Client: The target is a bacterial GST N-terminal domain-containing protein.

Target sequence: MDLKLYYKETCPFCKKVLRFIEKKGIKDVELVDIKADEANEKYLIEKGGMDQVPCLFIDEKPMYESMDIIKFLDEKFQ

Starting antibody Fv: VH: QVQLVQSGAEVKKPGASVKVSCKASGYTFTGYAMHWVRQAPGQGLEWMGYIGPKPGITKYNEKFRGKATMTSDTSASTAYMELSSLRSDDTAVYYCARSDSNNHIFYYWGQGTTVTVSS VL: DIVMTQSPSTLSASVGDRVTITCKASQDIGTLLAWYQQKPGKAPKLLISDASTLQSGVPSRFSGSGSGTEFTLTISSLQPDDFATYFCQQYYSESTTFGQGTKLEIK

Predicted complex (target, then binder):
């Protein structure tokens, strides 16, 4: 299972997910900053279907909304 | 530049349904979600939810779950919102609005569609 | 839901006056607050984001401040075009909410 979290540092919804990942010690999620490389934001739009963060890609399938992402990660990494 | 053009005013009876359209232009429609915001007469603004340009990407305010159904037609660059089982308290102006990449701030608004529900 | 409470509900003022509109959040929202202007029969217009960031094309007489739970919109010298209803919006929660509005009327 390939997990990539698209985020930006100034996004409070993103910070909620990032803090959850850190608190739970989850290491199997790749963190992708959309402001670090223009290509990351382009990928988010093309594959995620919209320019919105946070977005968790689960085997290249997008999941939006920080609370849904947190619920998924909590269930996955119990 | 970015324009959101909504369908015209509607007058409906209680129990009917209505479908409001929002045609987008001036940006890549498939890049952004479309939000819907309601304003009852003399009242404030209520966020209803959003529809992404791809099927299955939706988020509803729980208050409107079951009342509103949001869809889109990517080929027509058009978002839709359908209200079912109309009541008099559904009388409002309904706006479509587009945000930017990371939040629910509305930079662009449609002109609004007045839906009047009267017996 | 995060409740946004605006005060006053109605404000009467004259051209040239300085006015301040207050918005209070039911919880800490950081700086994730926007202000909108709405004229009768028109859609809202975004004025300020991130509590204090003025949007392009908005006159510099508009300013915003605050963080946490208390925020203000200030118009330093009212112009005729500024008589409208003003709304705050929190976007800290994905379930975004608006204040009830402040109607700014000419005295």
């Amino acid at each position: 299972m390939d997990l990539k979290l698209y985020y930006k540092e100034t996004c409070p919804f993103c910070k909620k997910v990032l803090r959850f990942i850190e608190k739970k010690g989850i290491k199997d999620v790749e963190l992708v900053d959309i402001k670090a490389d223009e290509a990351n934001e382009k990928y988010l739009i093309e594959k995620g279907g919209m320019d919105q963060v946070p977005c968790l890609f689960i085997d290249e399938k997008p999941m939006y909304e920080s609370m849904d992402i947190i619920k998924f990660l909590d269930e996955k990494f119990q | 530049q970015v324009q959101l053009v909504q369908s015209g005013a509607e007058v409906k009876k209680p129990g009917a349904s209505v479908k409001v359209s929002c045609k987008a232009s001036g940006y890549t429609f498939t890049g952004y979600a479309m939000h819907w915001v309601r304003q009852a007469p003399g009242q404030g603004l209520e966020w209803m939810g959003y529809i992404g340009p791809k099927p299955g990407i939706t988020k509803y305010n729980e208050k409107f779950r079951g009342k509103a159904t949001m869809t889109s037609d990517t080929s027509a660059s058009t978002a839709y919102m359908e209200l079912s089982s109309l009541r008099s308290d559904d009388t409002a102006v309904y706006y479509c609005a587009r945000s930017d990449s990371n939040n629910h701030i509305f930079y662009y608004w449609g002109q609004g569609t007045t839906v009047t529900v009267s017996s | 839901d995060i409740v946004m409470t605006q005060s006053p509900s109605t404000l009467s003022a004259s051209v040239g006056d300085r006015v301040t509109i207050t918005c209070k959040a039911s919880q800490d929202i950081g700086t994730l607050l926007a202000w909108y202007q709405q004229k009768p029969g028109k859609a809202p217009k975004l004025l300020i984001s991130d509590a204090s960031t003025l949007q392009s094309g908005v006159p510099s007489r508009f300013s915003g401040s605050g963080s946490g739970t208390e925020f203000t919109l200030t118009i330093s010298s009212l112009q005729p075009d500024d008589f409208a209803t003003y709304f705050c919006q929190q976007y800290y929660s994905e379930s975004t909410t608006f204040g009830q509005g402040t109607k700014l009327e000419i005295k």

Consultant: All structures and binding changes here are computed rather than measured, reflecting how a structure prediction model rates each variant's interface.

Client: The first round is H:S101Q, in CDR-H3. I number each chain sequentially, with H: for heavy, L: for light and no prefix for the target. What does the serine touch, and how does glutamine fare?

Consultant: The starting design has no reliable placement, so the serine's contacts are unknown. The variant comes out ahead in the prediction and becomes the incumbent, the design that new mutations build on. H:Q101 hydrogen-bonds to K8 and D51, rests against D51, and pairs its backbone with that of V53. These links may help settle the loop on the target.

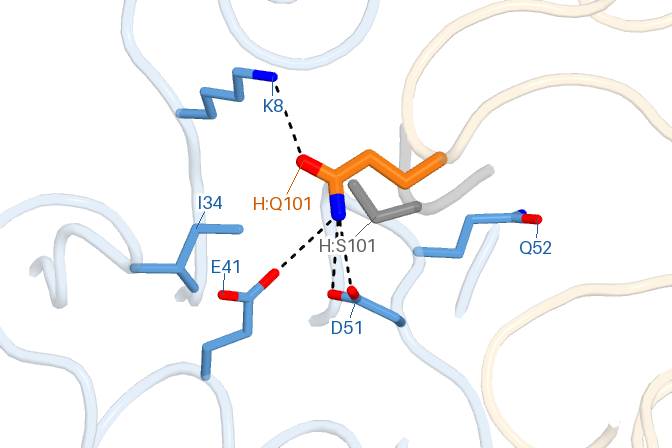
H:S101Q near target K8, D51 and Q52, with the old side chain gray, the new one orange and target residues blue. The close-ups each come from a single predicted structure, whose polar contacts are dashed; the text follows the consensus of the predictions, so the two can differ.

Client: In the same loop, H:H104 lies against F13. What does H:H104R do?

Consultant: It is expected to help greatly, and it is carried forward. Arginine keeps the F13 contact and adds a salt bridge to E65. Its long stem probably suits the aromatic ring while its positive tip reaches the acid.

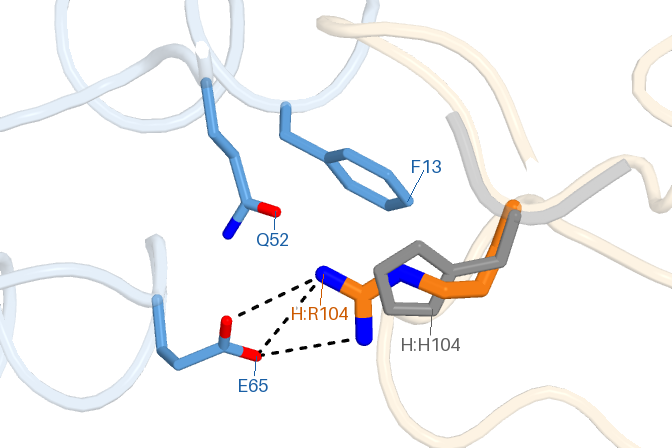
H:H104R with target F13, Q52 and E65.

Client: H:A33, in CDR-H1, touches M50. How about H:A33Y?

Consultant: That falls far behind in the prediction, so alanine stays. The antibody can no longer be placed with confidence. A likely explanation is that the space beside M50 fits a methyl group but not an aromatic ring.

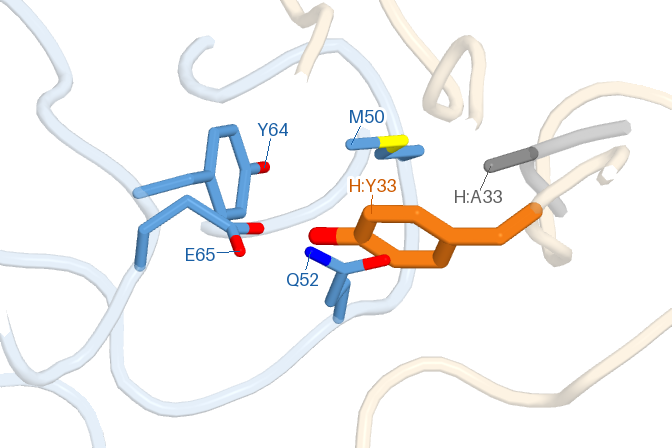
H:A33Y laid onto the earlier design's pose, near target M50, Q52 and Y64.

Client: L:E94, in CDR-L3, contacts F13, E65 and S66, and hydrogen-bonds to both the side chain and backbone of S66. It also sits close to the like charge of E65. What happens with L:E94V?

Consultant: The variant is expected to be a much weaker binder, and the incumbent stands. No dependable binding arrangement emerges. Valine removes the charge repulsion, but its side chain cannot hydrogen-bond to S66, which may matter more.

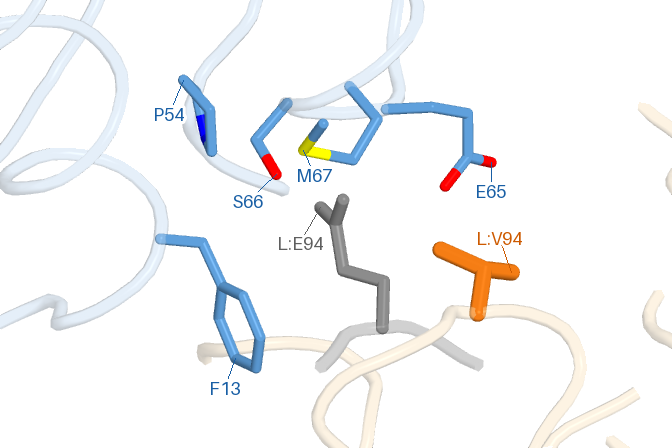
L:E94V with target F13, E65 and S66.

Client: L:Y91F/L:E94K changes that glutamate along with a CDR-L3 tyrosine that only grazes F13. How does the pair do?

Consultant: It is predicted to be very harmful, and neither mutation is kept. The placement is again too uncertain to read contacts from. Lysine might seem a natural partner for E65, but it probably cannot reproduce glutamate's bonds to S66. With both positions changed, the blame cannot be assigned to either.

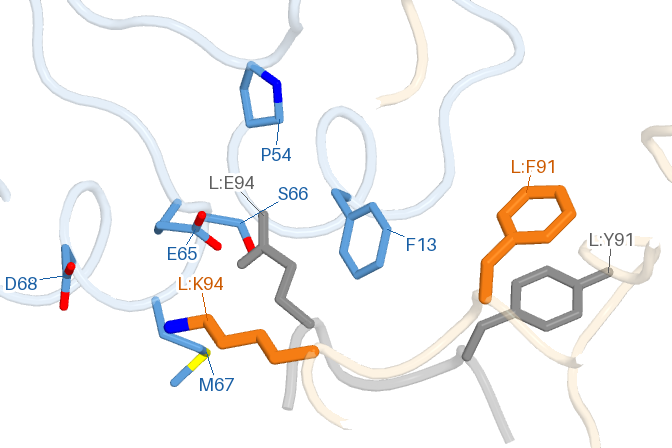
L:Y91F/L:E94K near target F13, E65, S66 and D68.

Client: L:E94D keeps the charge of the glutamate that bonds to S66, on a shorter side chain. What is the result?

Consultant: It comes out far behind in the prediction, so glutamate remains. Aspartate still bonds to the S66 side chain and stays near E65, but it leaves F13 and shifts its backbone bond from S66 to M67, which it also touches. H:Y50 loses its hydrogen bond to Q52 as well. Reach seems to matter, beyond charge alone.

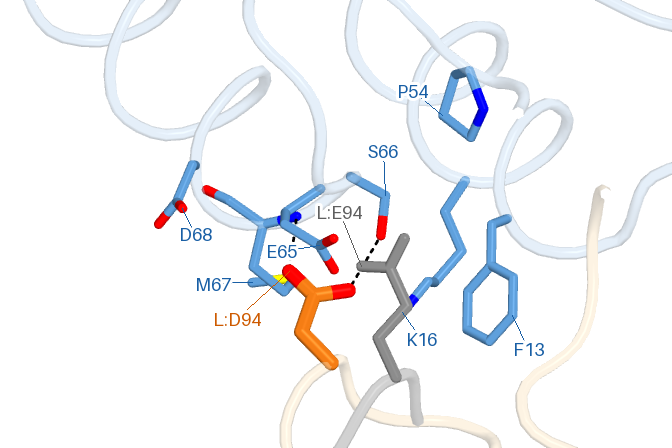
L:E94D among target F13, E65, S66 and M67.

Client: In CDR-L1, L:L32 rests on P12. What about L:L32F?

Consultant: It is expected to hurt badly and is dropped. Phenylalanine still meets P12, and new contacts appear between H:N103 and Q52 and between L:Y91 and P12. The contacts don't explain this loss.

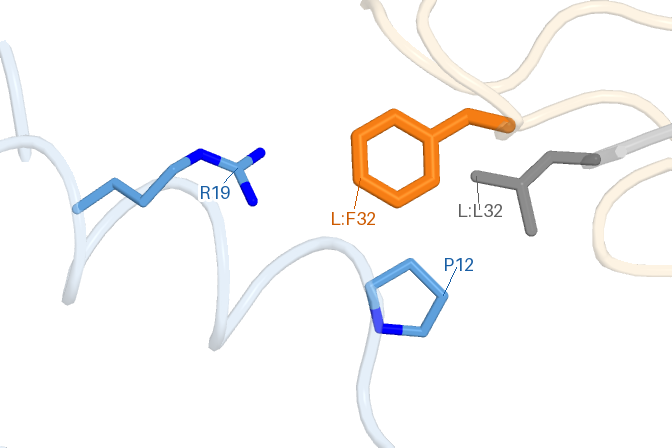
L:L32F beside target P12 and R19.

Client: Back in CDR-H3, H:N102 sits against C11 and H:N103 just brushes F13. How does H:N102E/H:N103T fare?

Consultant: The pair is predicted to be helpful and joins the incumbent. H:E102 lies along K8, T10 and C11, forming a salt bridge to K8 and hydrogen bonds to T10 and the C11 backbone. H:T103 meets P12. An acid plausibly suits this target loop, with its lysine and hydrogen-bond donors, though neither mutation can be credited alone.

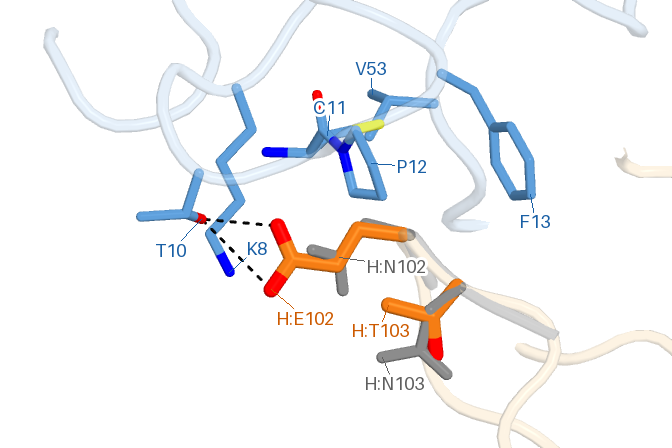
H:N102E/H:N103T with target K8, T10, C11 and P12.

Client: H:Q101 now hydrogen-bonds to E41 as well as K8 and D51. What if H:Q101S restores the serine?

Consultant: The prediction is about level, and the incumbent keeps glutamine. Serine retains the K8 bond, the D51 packing and the backbone pairing with V53. The bonds to E41 and D51 go, as does the one from H:E102 to C11. Perhaps the mutated neighbours now hold the loop well enough that glutamine's earlier advantage fades.

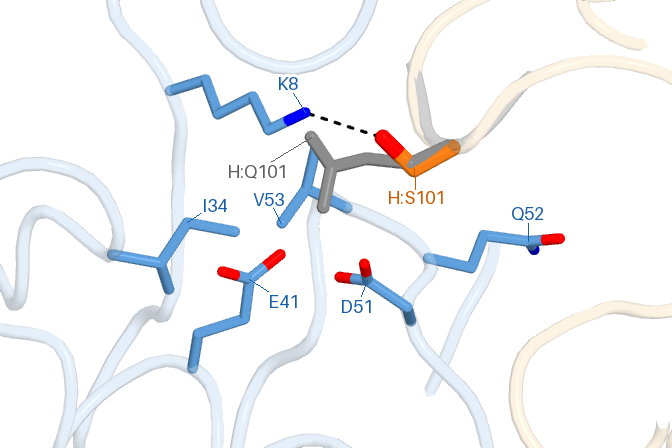
H:Q101S near target K8, E41, D51 and V53.

Client: L:E94Q puts a neutral amide in place of the acid that touches F13, E65 and S66. Which way does it go?

Consultant: It is expected to be a weaker binder and is not adopted. Glutamine keeps the E65 contact and the bond to the S66 backbone, but loses F13 and the bond to the S66 side chain. H:E102 also loses its C11 bond. Having glutamate's length may be why it costs less than aspartate.

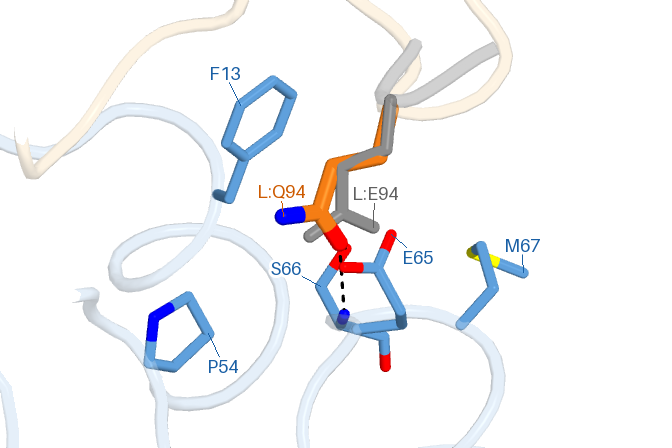
L:E94Q beside target F13, E65 and S66.

Client: And L:E94H, exchanging the same S66-bonded glutamate for a polar ring?

Consultant: That lands far behind the incumbent in the prediction and is set aside. Histidine touches F13 and E65 but makes no hydrogen bond to S66, suggesting that packing alone is not enough here.

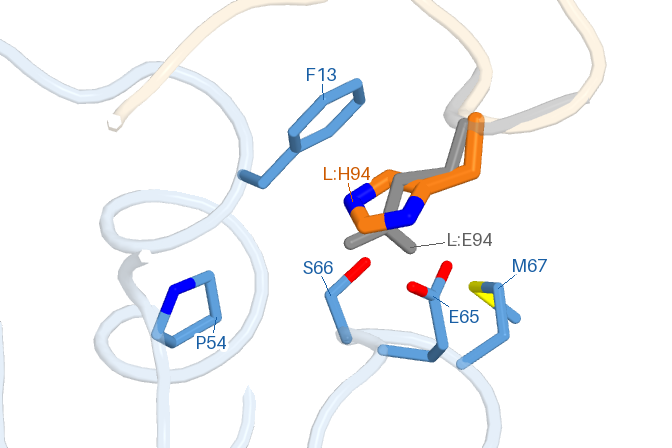
L:E94H with target F13, E65 and S66.

Client: H:R104 leans on F13 and pairs with E65. What does H:R104T do?

Consultant: It is predicted to be very harmful, so arginine stays. Threonine hardly reaches F13, and the salt bridge is gone. Also lost are the hydrogen bonds from H:Y50 to Q52 and from H:Q101 to E41, and the packing of H:E102 against T10. Arginine may therefore steady the wider interface.

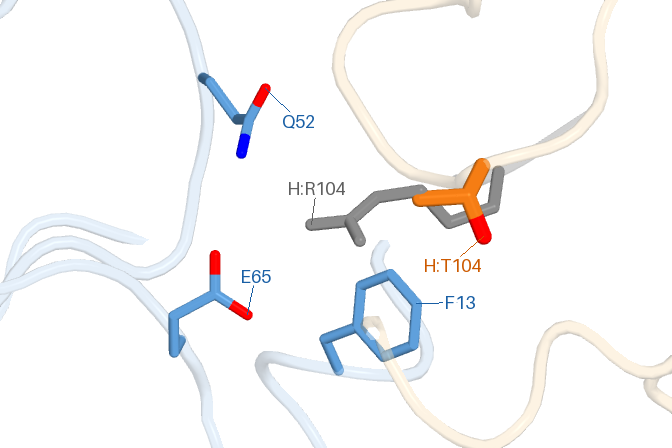
H:R104T near target F13, Q52 and E65.

Client: H:G31, in CDR-H1, makes a backbone-to-backbone hydrogen bond with D51. How about H:G31H?

Consultant: The variant is expected to be a stronger binder and becomes the incumbent. Histidine preserves that bond and adds packing against I45 and D51. The gain probably comes from covering surface that glycine, with no side chain, leaves open.

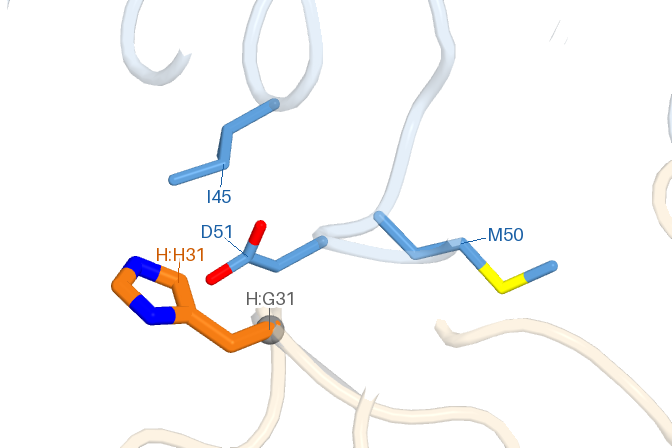
H:G31H with target I45, M50 and D51.

Client: What follows from H:Q101T, replacing the glutamine bonded to K8, E41 and D51?

Consultant: It is predicted to be harmless but no improvement, so the incumbent is unchanged. Threonine keeps the K8 bond, D51 packing and V53 pairing, and bonds to the D51 backbone. The E41 bond disappears, and H:E102 no longer packs against K8. A smaller polar residue apparently covers the essentials.

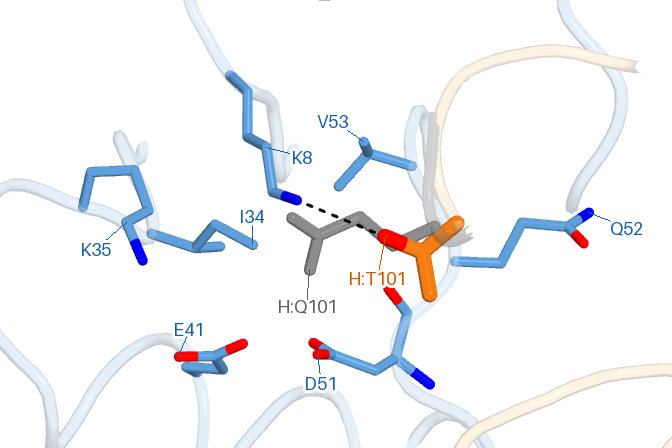
H:Q101T among target K8, E41, D51 and V53.

Client: L:E94Y puts a large aromatic where glutamate meets F13, E65 and S66. How does it compare?

Consultant: It is expected to hurt greatly, and glutamate is retained. Tyrosine touches only M67, while H:E102 loses its packing against T10 and H:R104 its packing against F13. The ring probably cannot fit where glutamate bonds to S66, and it may disturb CDR-H3 too.

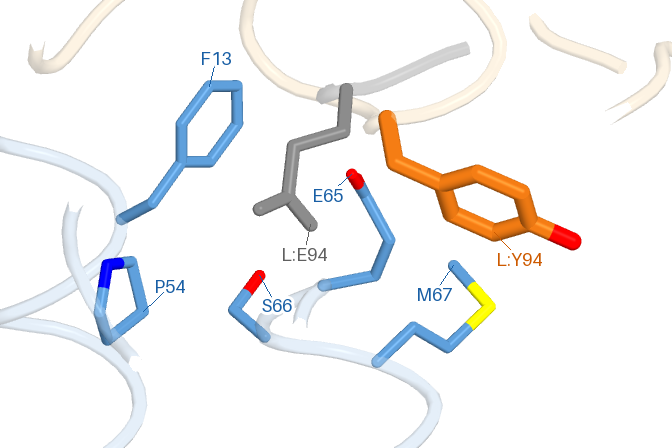
L:E94Y near target F13, S66 and M67.

Client: With H:H31 present, H:Q101 still bonds to K8, E41 and D51. What does H:Q101S do in this setting?

Consultant: It comes out about even in the prediction, and glutamine stays. Serine again holds K8, D51 and the V53 backbone, although H:H31 stops packing against D51. Those shared contacts seem sufficient in this background.

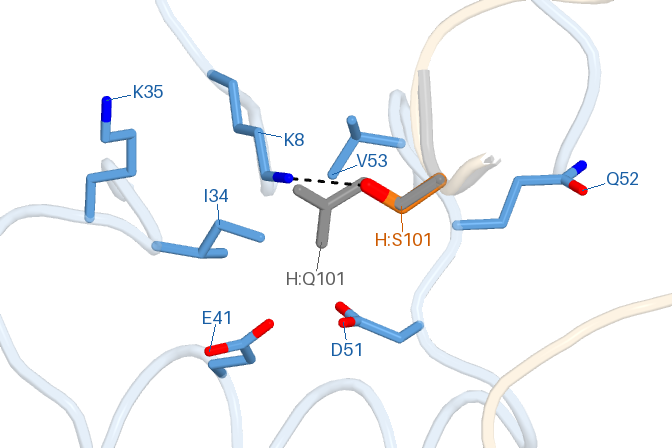
H:Q101S with target K8, E41, D51 and V53.

Client: Which design ranks best overall?

Consultant: The one carrying H:G31H/H:S101Q/H:N102E/H:N103T/H:H104R, with the light chain unchanged. It is predicted to be a far stronger binder than the start, and its interface is modelled with confidence.

Its sequence: VH: QVQLVQSGAEVKKPGASVKVSCKASGYTFTHYAMHWVRQAPGQGLEWMGYIGPKPGITKYNEKFRGKATMTSDTSASTAYMELSSLRSDDTAVYYCARSDQETRIFYYWGQGTTVTVSS VL: DIVMTQSPSTLSASVGDRVTITCKASQDIGTLLAWYQQKPGKAPKLLISDASTLQSGVPSRFSGSGSGTEFTLTISSLQPDDFATYFCQQYYSESTTFGQGTKLEIK

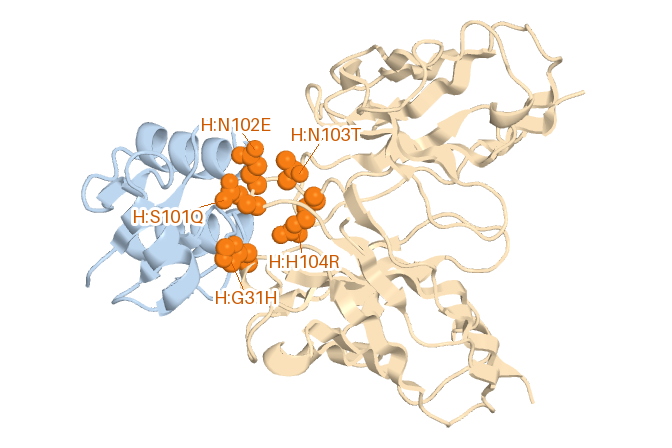
The whole complex, with the target pale blue, the binder pale orange and side chains that differ from the start as orange spheres.

Client: What does this target want from a binder?

Consultant: The predictions favor two long, charged side chains near F13 and E65. Arginine at H:104 lies on F13 and forms a salt bridge with E65, while glutamate at L:94 bonds to the side chain and backbone of S66 despite the acid next door.

Along the target loop from K8 to P12, they favor glutamate at H:102 together with threonine at H:103. H:101 takes a polar residue that bonds to K8 and pairs its backbone with V53. Once the rest of CDR-H3 is in place, glutamine, serine and threonine do about equally well. Histidine at H:31 adds useful packing against I45 and D51.

The modelled interface also includes CDR-H2 around G49 and M50, with H:Y50 bonding to Q52 and E65 and H:K59 pairing with D68, and L:Y92 against K16, though no round tests these positions.

The predictions argue against aromatic bulk in place of H:A33 by M50 or L:L32 by P12, against a short side chain at H:104, and against replacing L:E94, even with its close relatives aspartate and glutamine.